# Nanobody substitutions at a helical face of HPr

The site on the Bacillaceae phosphocarrier protein HPr posed a mixed chemical problem. Its helices exposed phenylalanine, leucine and methionine beside serines, lysines and a histidine, so a binder had to cover a nonpolar patch while leaving the surrounding polar groups with hydrogen-bond partners. All structures and outcomes described here were computed by structure prediction, and binding was never measured.

Target sequence: MESTEHFSIAQNFSSKKVFQLVSVANQFESNILIELNEKKLNAKSLLSVGMLHGLNGRICVHAEGTDSKTALHELKRICLD

Starting nanobody: EVQLVESGGGLVQPGGSLRLSCAASGFSFTSDDVIGWVRRAPGKGEELVAYILLGSGETWYADSVKGRFTISADISKNTAYLQMNSLRVEDTAVYYCARFNDGGGGGSDLYYWGQGTLVTVSS

Backbone model:
Amino acid sequence: MESTEHFSIAQNFSSKKVFQLVSVANQFESNILIELNEKKLNAKSLLSVGMLHGLNGRICVHAEGTDSKTALHELKRICLD
Amino acid sequence: EVQLVESGGGLVQPGGSLRLSCAASGFSFTSDDVIGWVRRAPGKGEELVAYILLGSGETWYADSVKGRFTISADISKNTAYLQMNSLRVEDTAVYYCARFNDGGGGGSDLYYWGQGTLVTVSS
Repeated sequence: MESTEHFSIAQNFSSKKVFQLVSVANQFESNILIELNEKKLNAKSLLSVGMLHGLNGRICVHAEGTDSKTALHELKRICLD
Repeated sequence: EVQLVESGGGLVQPGGSLRLSCAASGFSFTSDDVIGWVRRAPGKGEELVAYILLGSGETWYADSVKGRFTISADISKNTAYLQMNSLRVEDTAVYYCARFNDGGGGGSDLYYWGQGTLVTVSS
């Protein structure tokens, strides 16, 4: 099962948010990709998500798996918090 | 030169313990820092193991290591630690330390990643 969400981040991605995003993404079985500026980042990888540190803008999150909808809901909540 | 240096890896039997260190060089840890440990096992993706917010002392652990690993930091020594107890074969990986600081200029180089230290758990 595949789910996709688009949303905008107005404020720069803080270091705490980077860690929170990665930690929450790792709770789900779904494969999760974050797309920013045409780069696809593995949401479960701190090295990858760390590239969002200090950035803002429009992002797209793709999730594929049985828990993909729940995964997107939780990730969106963290990104917009 | 600004860098993080991981150390303390090695070969250990299941049930054993290791203490990893992550030392800052060329800069000092502050209360604005978040320090995390990640690991990469052969044939597996990256896993966030633990992190600590130096300002509040808040910690987080992955379910796979909770109760066995403890993250800590000594700001006066510019060093973070990962105490790994009751080690299992599944803990075999290269362990990396990462640092983030919100007090700097956003996307400029406040995210650091060391060379890694190999932990092998084998009977």

Numbering ran sequentially along each chain, without an antibody scheme. In the starting model, binder V34, L48, Y51 and F100 surrounded target F19, while binder V38, Y111 and W113 covered the target's L46 and L47. Binder E46 and D102 supplied hydrogen bonds. Each design was made from, and compared with, the best one so far, called the template.

## F to R at position 100, D to T at 102 and G to Y at 106

This design ranked lower than the starting template. In the binder's CDR3, F100 had contacted target V18, F19 and L46, D102 had hydrogen-bonded to target S15 and H53, and G106 had only grazed the surface. A charge in nonpolar surroundings may have been costly, but the variant could not be placed reliably.

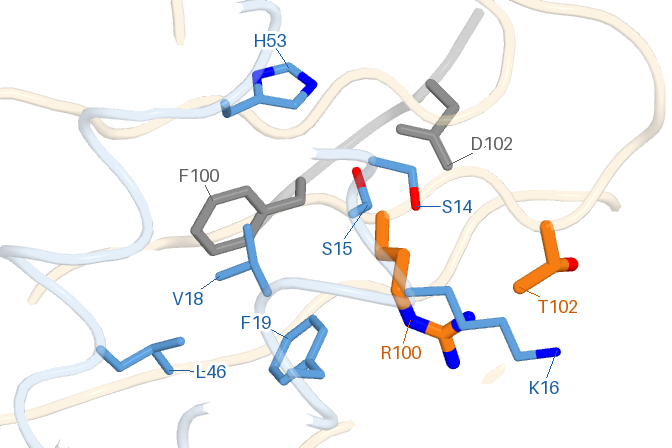
F to R at position 100 and D to T at 102, with old side chains gray, new ones orange and target residues, including S15, F19 and H53, blue. Here and below, any dashes link polar atoms that lie close in one sampled model; only those that persist from model to model count as bonds in the text.

## D to G at position 32 and V to F at 34

These CDR1 substitutions left the ranking about level, and neither was kept. Binder position 32 made no lasting contact in either form. F34 extended valine's contact with target F19 to S15 and K16. Elsewhere, binder E46 gained target L47 and binder W113 lost target L46, so contacts shifted without a net benefit.

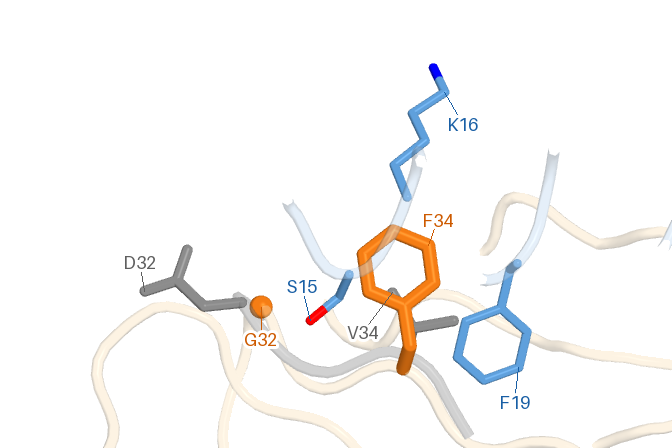
V to F at position 34 and D to G at 32, with target S15, K16 and F19.

## I to L at position 35 and Y to F at 51

The pair was predicted to bind worse. Binder Y51, in CDR2, had rested against target F19, which binder I35 scarcely reached. Both changes were conservative, moving a branch point and removing a hydroxyl, and with no dependable pose the contacts did not explain the decline.

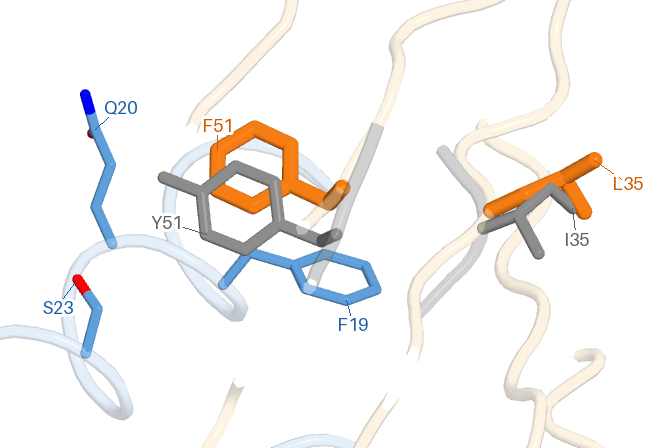
Y to F at position 51 and I to L at 35, with target F19, Q20 and S23.

## F to Y at position 100 and D to E at 102

This design ranked below the template. Glutamate retained the charge of binder D102 but added a methylene, which may have carried the carboxylate past its partners, target S15 and H53. The pose was uncertain, and the new hydroxyl at position 100 could also have contributed.

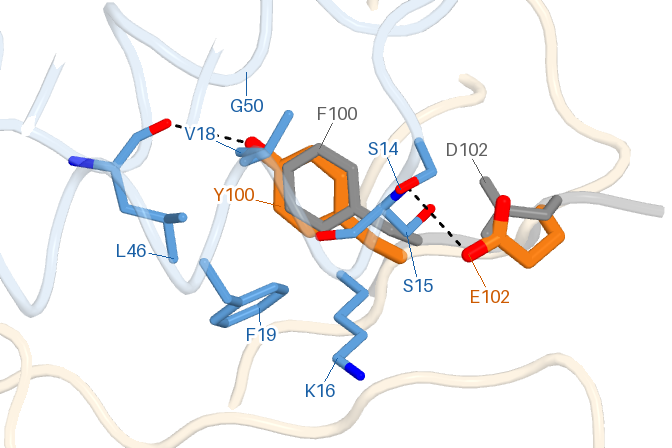
F to Y at position 100 and D to E at 102, with target S14, S15, F19 and L46.

## G to Q at position 107 and Y to M at 111

Predicted binding was essentially unchanged, and the template stayed. Binder Q107 found no steady partner where glycine had brushed target H53 and G54. M111 lay against target G50 instead of L47, and binder W113 lost target L46. A flexible nonpolar side chain thus appeared tolerable at position 111.

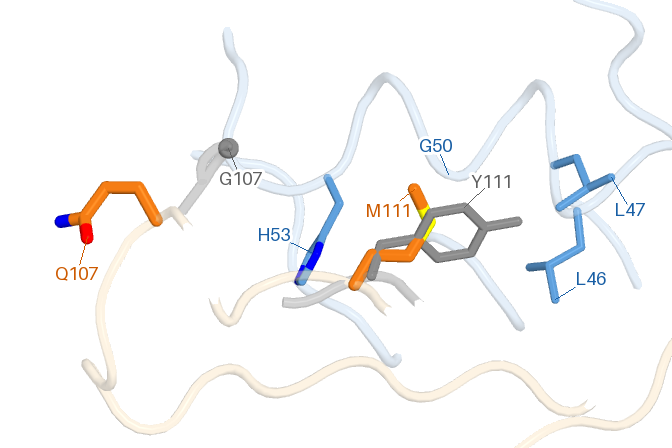
Y to M at position 111 and G to Q at 107, with target L46, L47, G50 and H53.

## F to Q at position 100 and D to H at 102

Together these substitutions lowered the ranking. Glutamine put a polar amide where binder F100 had met target V18, F19 and L46, while histidine replaced the carboxylate bonded to target S15 and H53. Either could have hurt, and no reliable pose distinguished them.

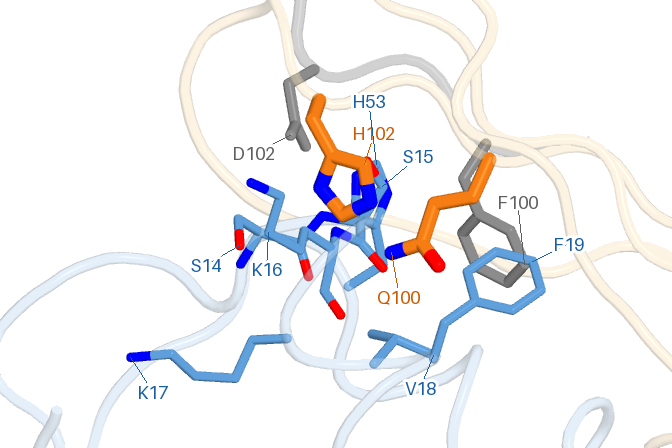
F to Q at position 100 and D to H at 102, laid onto the template's pose, with target S15, F19 and H53.

## V to T at position 34 and F to Y at 100

The design ranked about the same as the template and was not adopted. Both binder residues still touched target F19, and each added a hydrogen bond, T34 to target S15 and Y100 to the backbone of target L46. These bonds may only have repaid the cost of removing the hydroxyls from water.

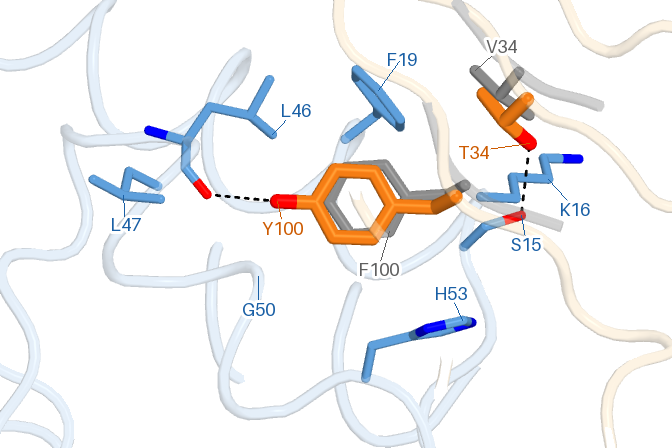
F to Y at position 100 and V to T at 34, with target S15, F19 and L46.

## V to W at position 34 and F to W at 100

The double tryptophan design was predicted to bind worse. Binder V34 and F100 had both leaned on target F19, so two bulky indoles may have crowded the same space. The new contacts were too uncertain to confirm this.

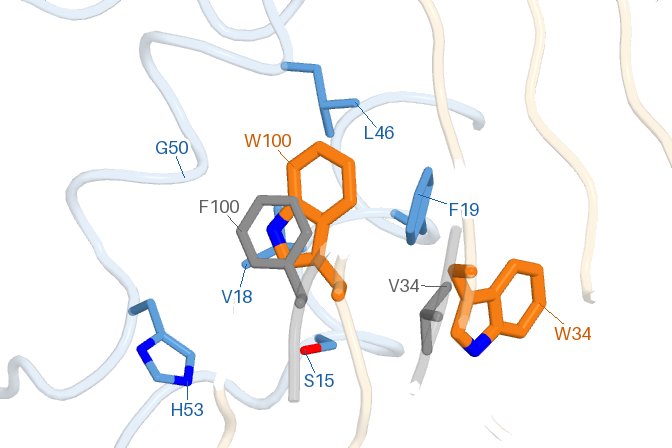
F to W at position 100 and V to W at 34, with target V18, F19 and L46.

## N to Y at position 101 and Y to F at 111

This design ranked higher and became the template. Binder Y101 formed a backbone hydrogen bond to target H53, which asparagine had hardly reached. F111 kept target L47 and added G50, plausibly because a ring without a hydroxyl suited that nonpolar surface. Binder V38 and E46 also gained packing against target L47, while binder D102 lost target S14 and binder W113 lost target L46. Neither substitution was tested alone.

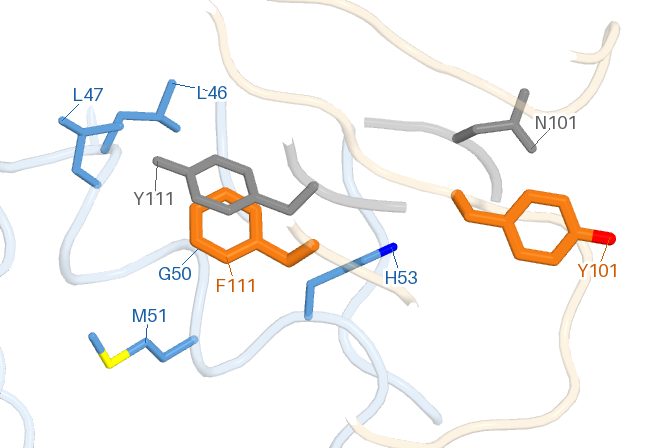
Y to F at position 111 and N to Y at 101, with target L47, G50 and H53.

## A to M at position 98 and D to N at 102

The result ranked far lower than the new template. Binder A98 had only skimmed target L47, and there may have been little room for methionine. Asparagine preserved the size of D102 but removed its charge, possibly weakening the hydrogen bonds to target S15. No trustworthy pose emerged.

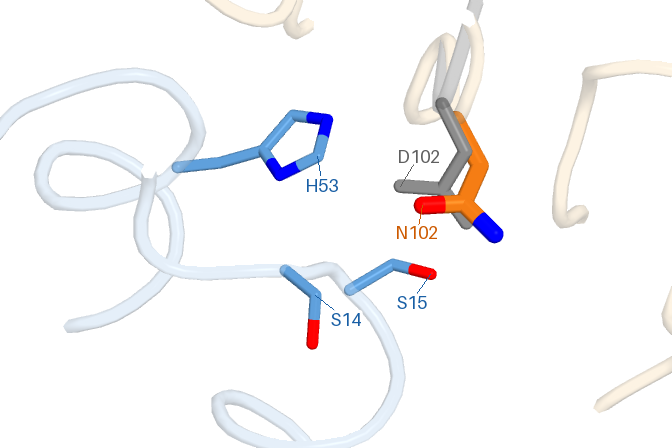
D to N at position 102, laid onto the template's pose, with target S14, S15 and H53.

## A to L at position 98, L to Y at 110 and F to V at 111

Predicted binding was much worse. Binder A98 and L110, both marginal contacts, grew larger, while F111 lost the ring that had covered target L47 and G50. Bulk may have moved away from where it was useful, although the variant's placement was unresolved.

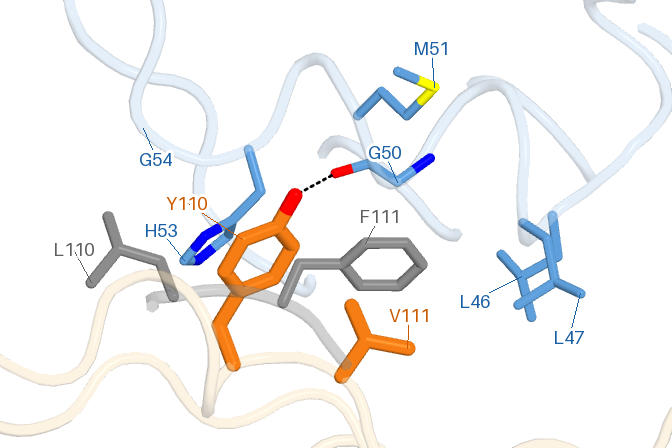
F to V at position 111 and L to Y at 110, with target L47, G50, H53 and G54.

## V to T at position 34 and F to Y at 100, with Y101 and F111 present

This time the pair ranked lower, having been neutral in the starting design. Binder V34 and F100 had both contacted target S15 and F19, and their replacements could not be located with confidence. The altered CDR3 may have left less room for hydroxyls, a reminder that tolerance can depend on the background.

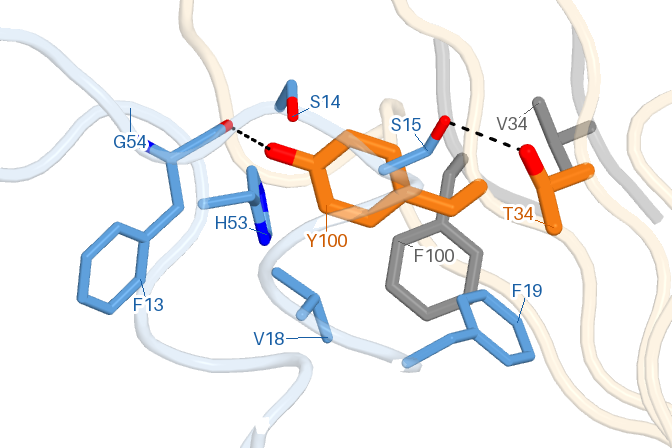
F to Y at position 100 and V to T at 34, with target S15, V18, F19 and H53.

## V to F at position 34, Y to T at 101 and L to G at 110

This combination was predicted to bind better, and all three substitutions were carried forward. Binder F34 added target K16 to S15 and F19, T101 made backbone hydrogen bonds to target S15 as well as H53, and G110 remained peripheral. Binder D102 regained target S14 and binder F111 reached target M51, while F100 lost target S15. Because F34 had brought no gain alongside G32, any benefit from it probably depended on context.

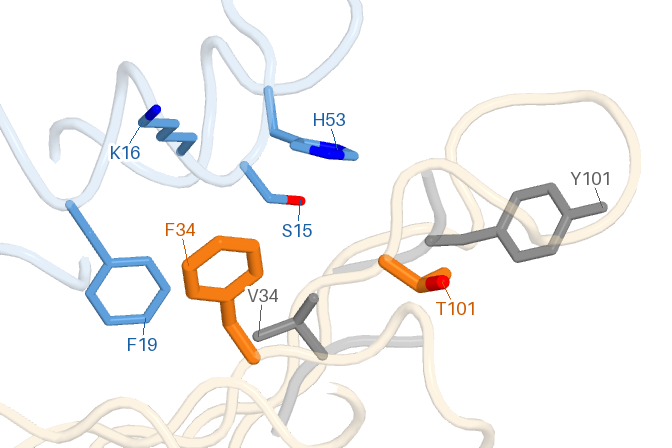
V to F at position 34 and Y to T at 101, with target S15, K16, F19 and H53.

## F to W at position 100 and D to T at 102

The design ranked far below the updated template. Tryptophan may have overfilled the space between target F19, L46 and H53, and threonine lacked the carboxylate with which binder D102 had engaged target S15 and H53. Without a settled pose, both explanations remained inferences.

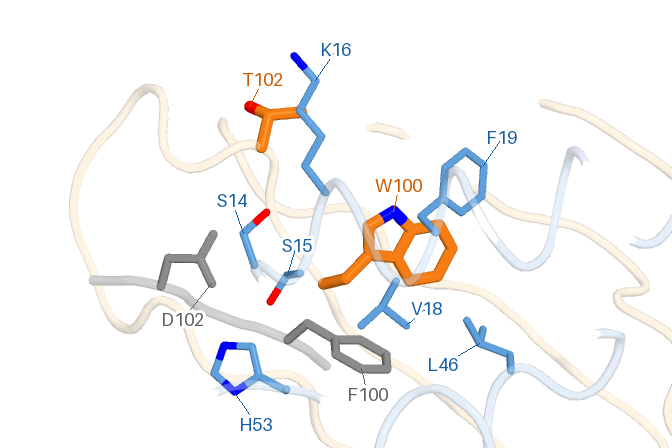
F to W at position 100 and D to T at 102, with target S15, F19, L46 and H53.

## Y to V at position 51, G to S at 110 and F to Y at 111

This design was predicted to bind far worse. Binder V51 still touched target F19, S110 hydrogen-bonded to target H53, and W60 gained target F19 and N26. However, Y111 kept only target M51, losing L47 and G50; binder F100 lost target V18 and F19, and F34 lost target K16. The new contacts apparently failed to offset the disrupted central packing.

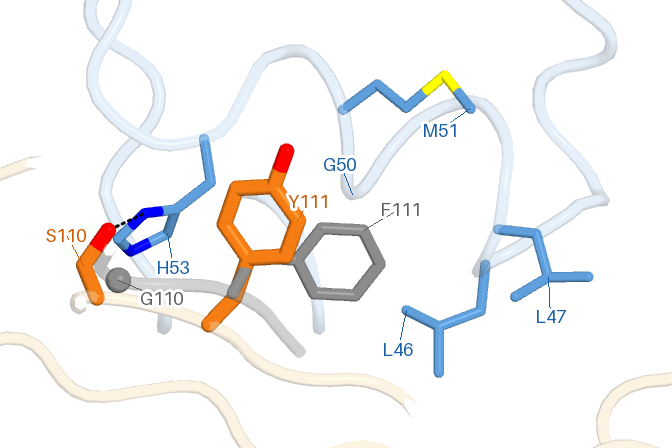
F to Y at position 111 and G to S at 110, with target L47, G50, M51 and H53.

## F to T at position 100 and D to T at 102

The ranking fell steeply with two threonines. Binder F100 had occupied a largely nonpolar site, which may have suited a branched, polar residue poorly, and the carboxylate facing target S15 and H53 was again removed. The model gave no firm placement to separate these effects.

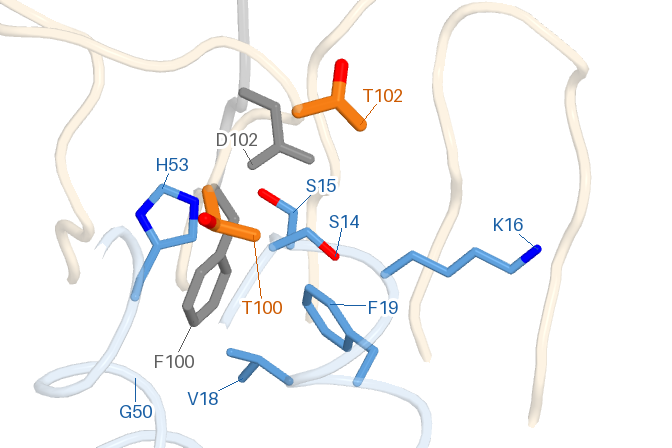
F to T at position 100 and D to T at 102, laid onto the template's pose, with target S15, F19 and H53.

## Y to N at position 51 and D to F at 102

This pair also ranked far lower. The binder lost an aromatic contact with target F19, and its new phenyl side chain could not hydrogen-bond to target S15 or H53. Polarity was plausibly mismatched at both positions, though the pose remained undetermined.

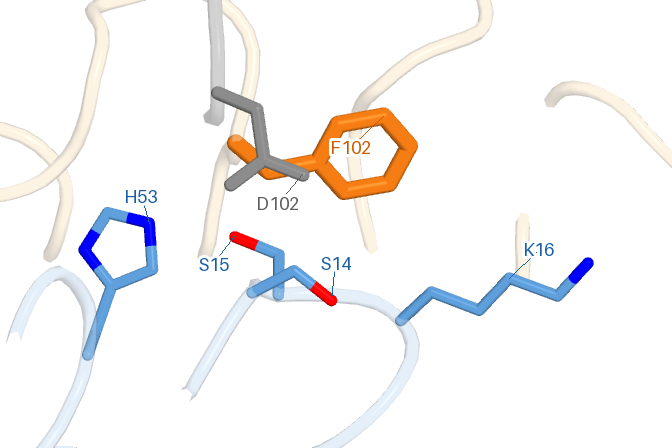
D to F at position 102, with target S14, S15, K16 and H53.

## F to A at position 100 and T to S at 101

The design ranked higher, and both substitutions were kept. Binder A100 touched only target S15 and F19, while S101 preserved the backbone hydrogen bonds to target S15 and H53. Binder F111 left target M51 and picked up L46 and H53, former partners of F100, and binder D102 added a backbone hydrogen bond to target S15. Smaller side chains may have let CDR3 settle closer, although neither change was isolated.

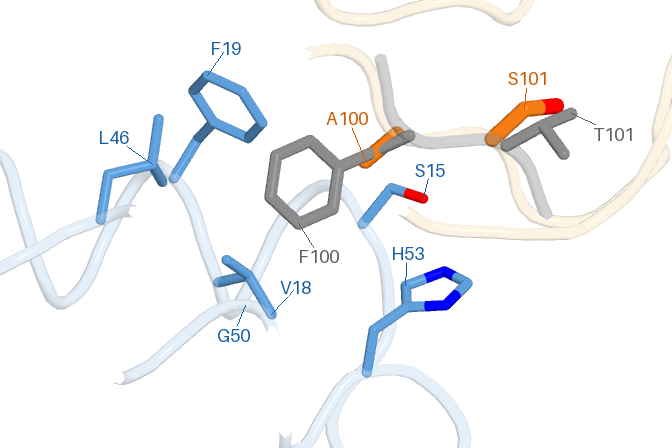
F to A at position 100 and T to S at 101, with target S15, F19, L46 and H53.

## The final design and what the predictions favored

That last design was the best overall, ranking far higher than the start, with a confidently predicted interface. It carried F34, A100, S101, G110 and F111.

Final sequence: EVQLVESGGGLVQPGGSLRLSCAASGFSFTSDDFIGWVRRAPGKGEELVAYILLGSGETWYADSVKGRFTISADISKNTAYLQMNSLRVEDTAVYYCARASDGGGGGSDGFYWGQGTLVTVSS

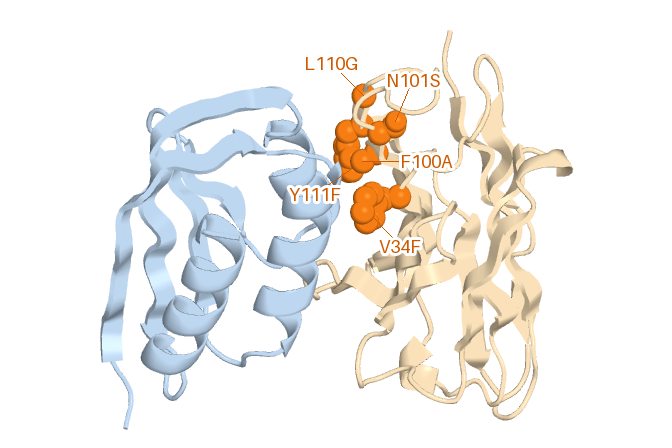
The whole final complex, with the target pale blue, the binder pale orange and side chains that differ from the start as orange spheres.

The predictions favored nonpolar cover for the target's helices. Binder F34, Y51 and A100 surrounded target F19, and binder V38, F111 and W113 covered the patch formed by target L46 and L47. Binder L48 and W60 lay against target S23, and binder E46 hydrogen-bonded to target S45 and the adjoining backbone. Positions 38, 46, 48, 60 and 113 were never varied, so their preferences remained untested.

At the polar edge, the models favored backbone hydrogen bonds from binder position 101 and an aspartate at 102, facing target S15 and H53. Every design that replaced D102 ranked lower, although each carried another substitution. Designs that replaced Y51, enlarged A98 or put tryptophan at position 100 also fell, with the same caveat. Position 100 did not need its ring in the final background, despite that ring's broad contacts. Overall, the predictions favored phenylalanine at 34 and 111, small residues at 100, 101 and 110, and an undisturbed aspartate at 102.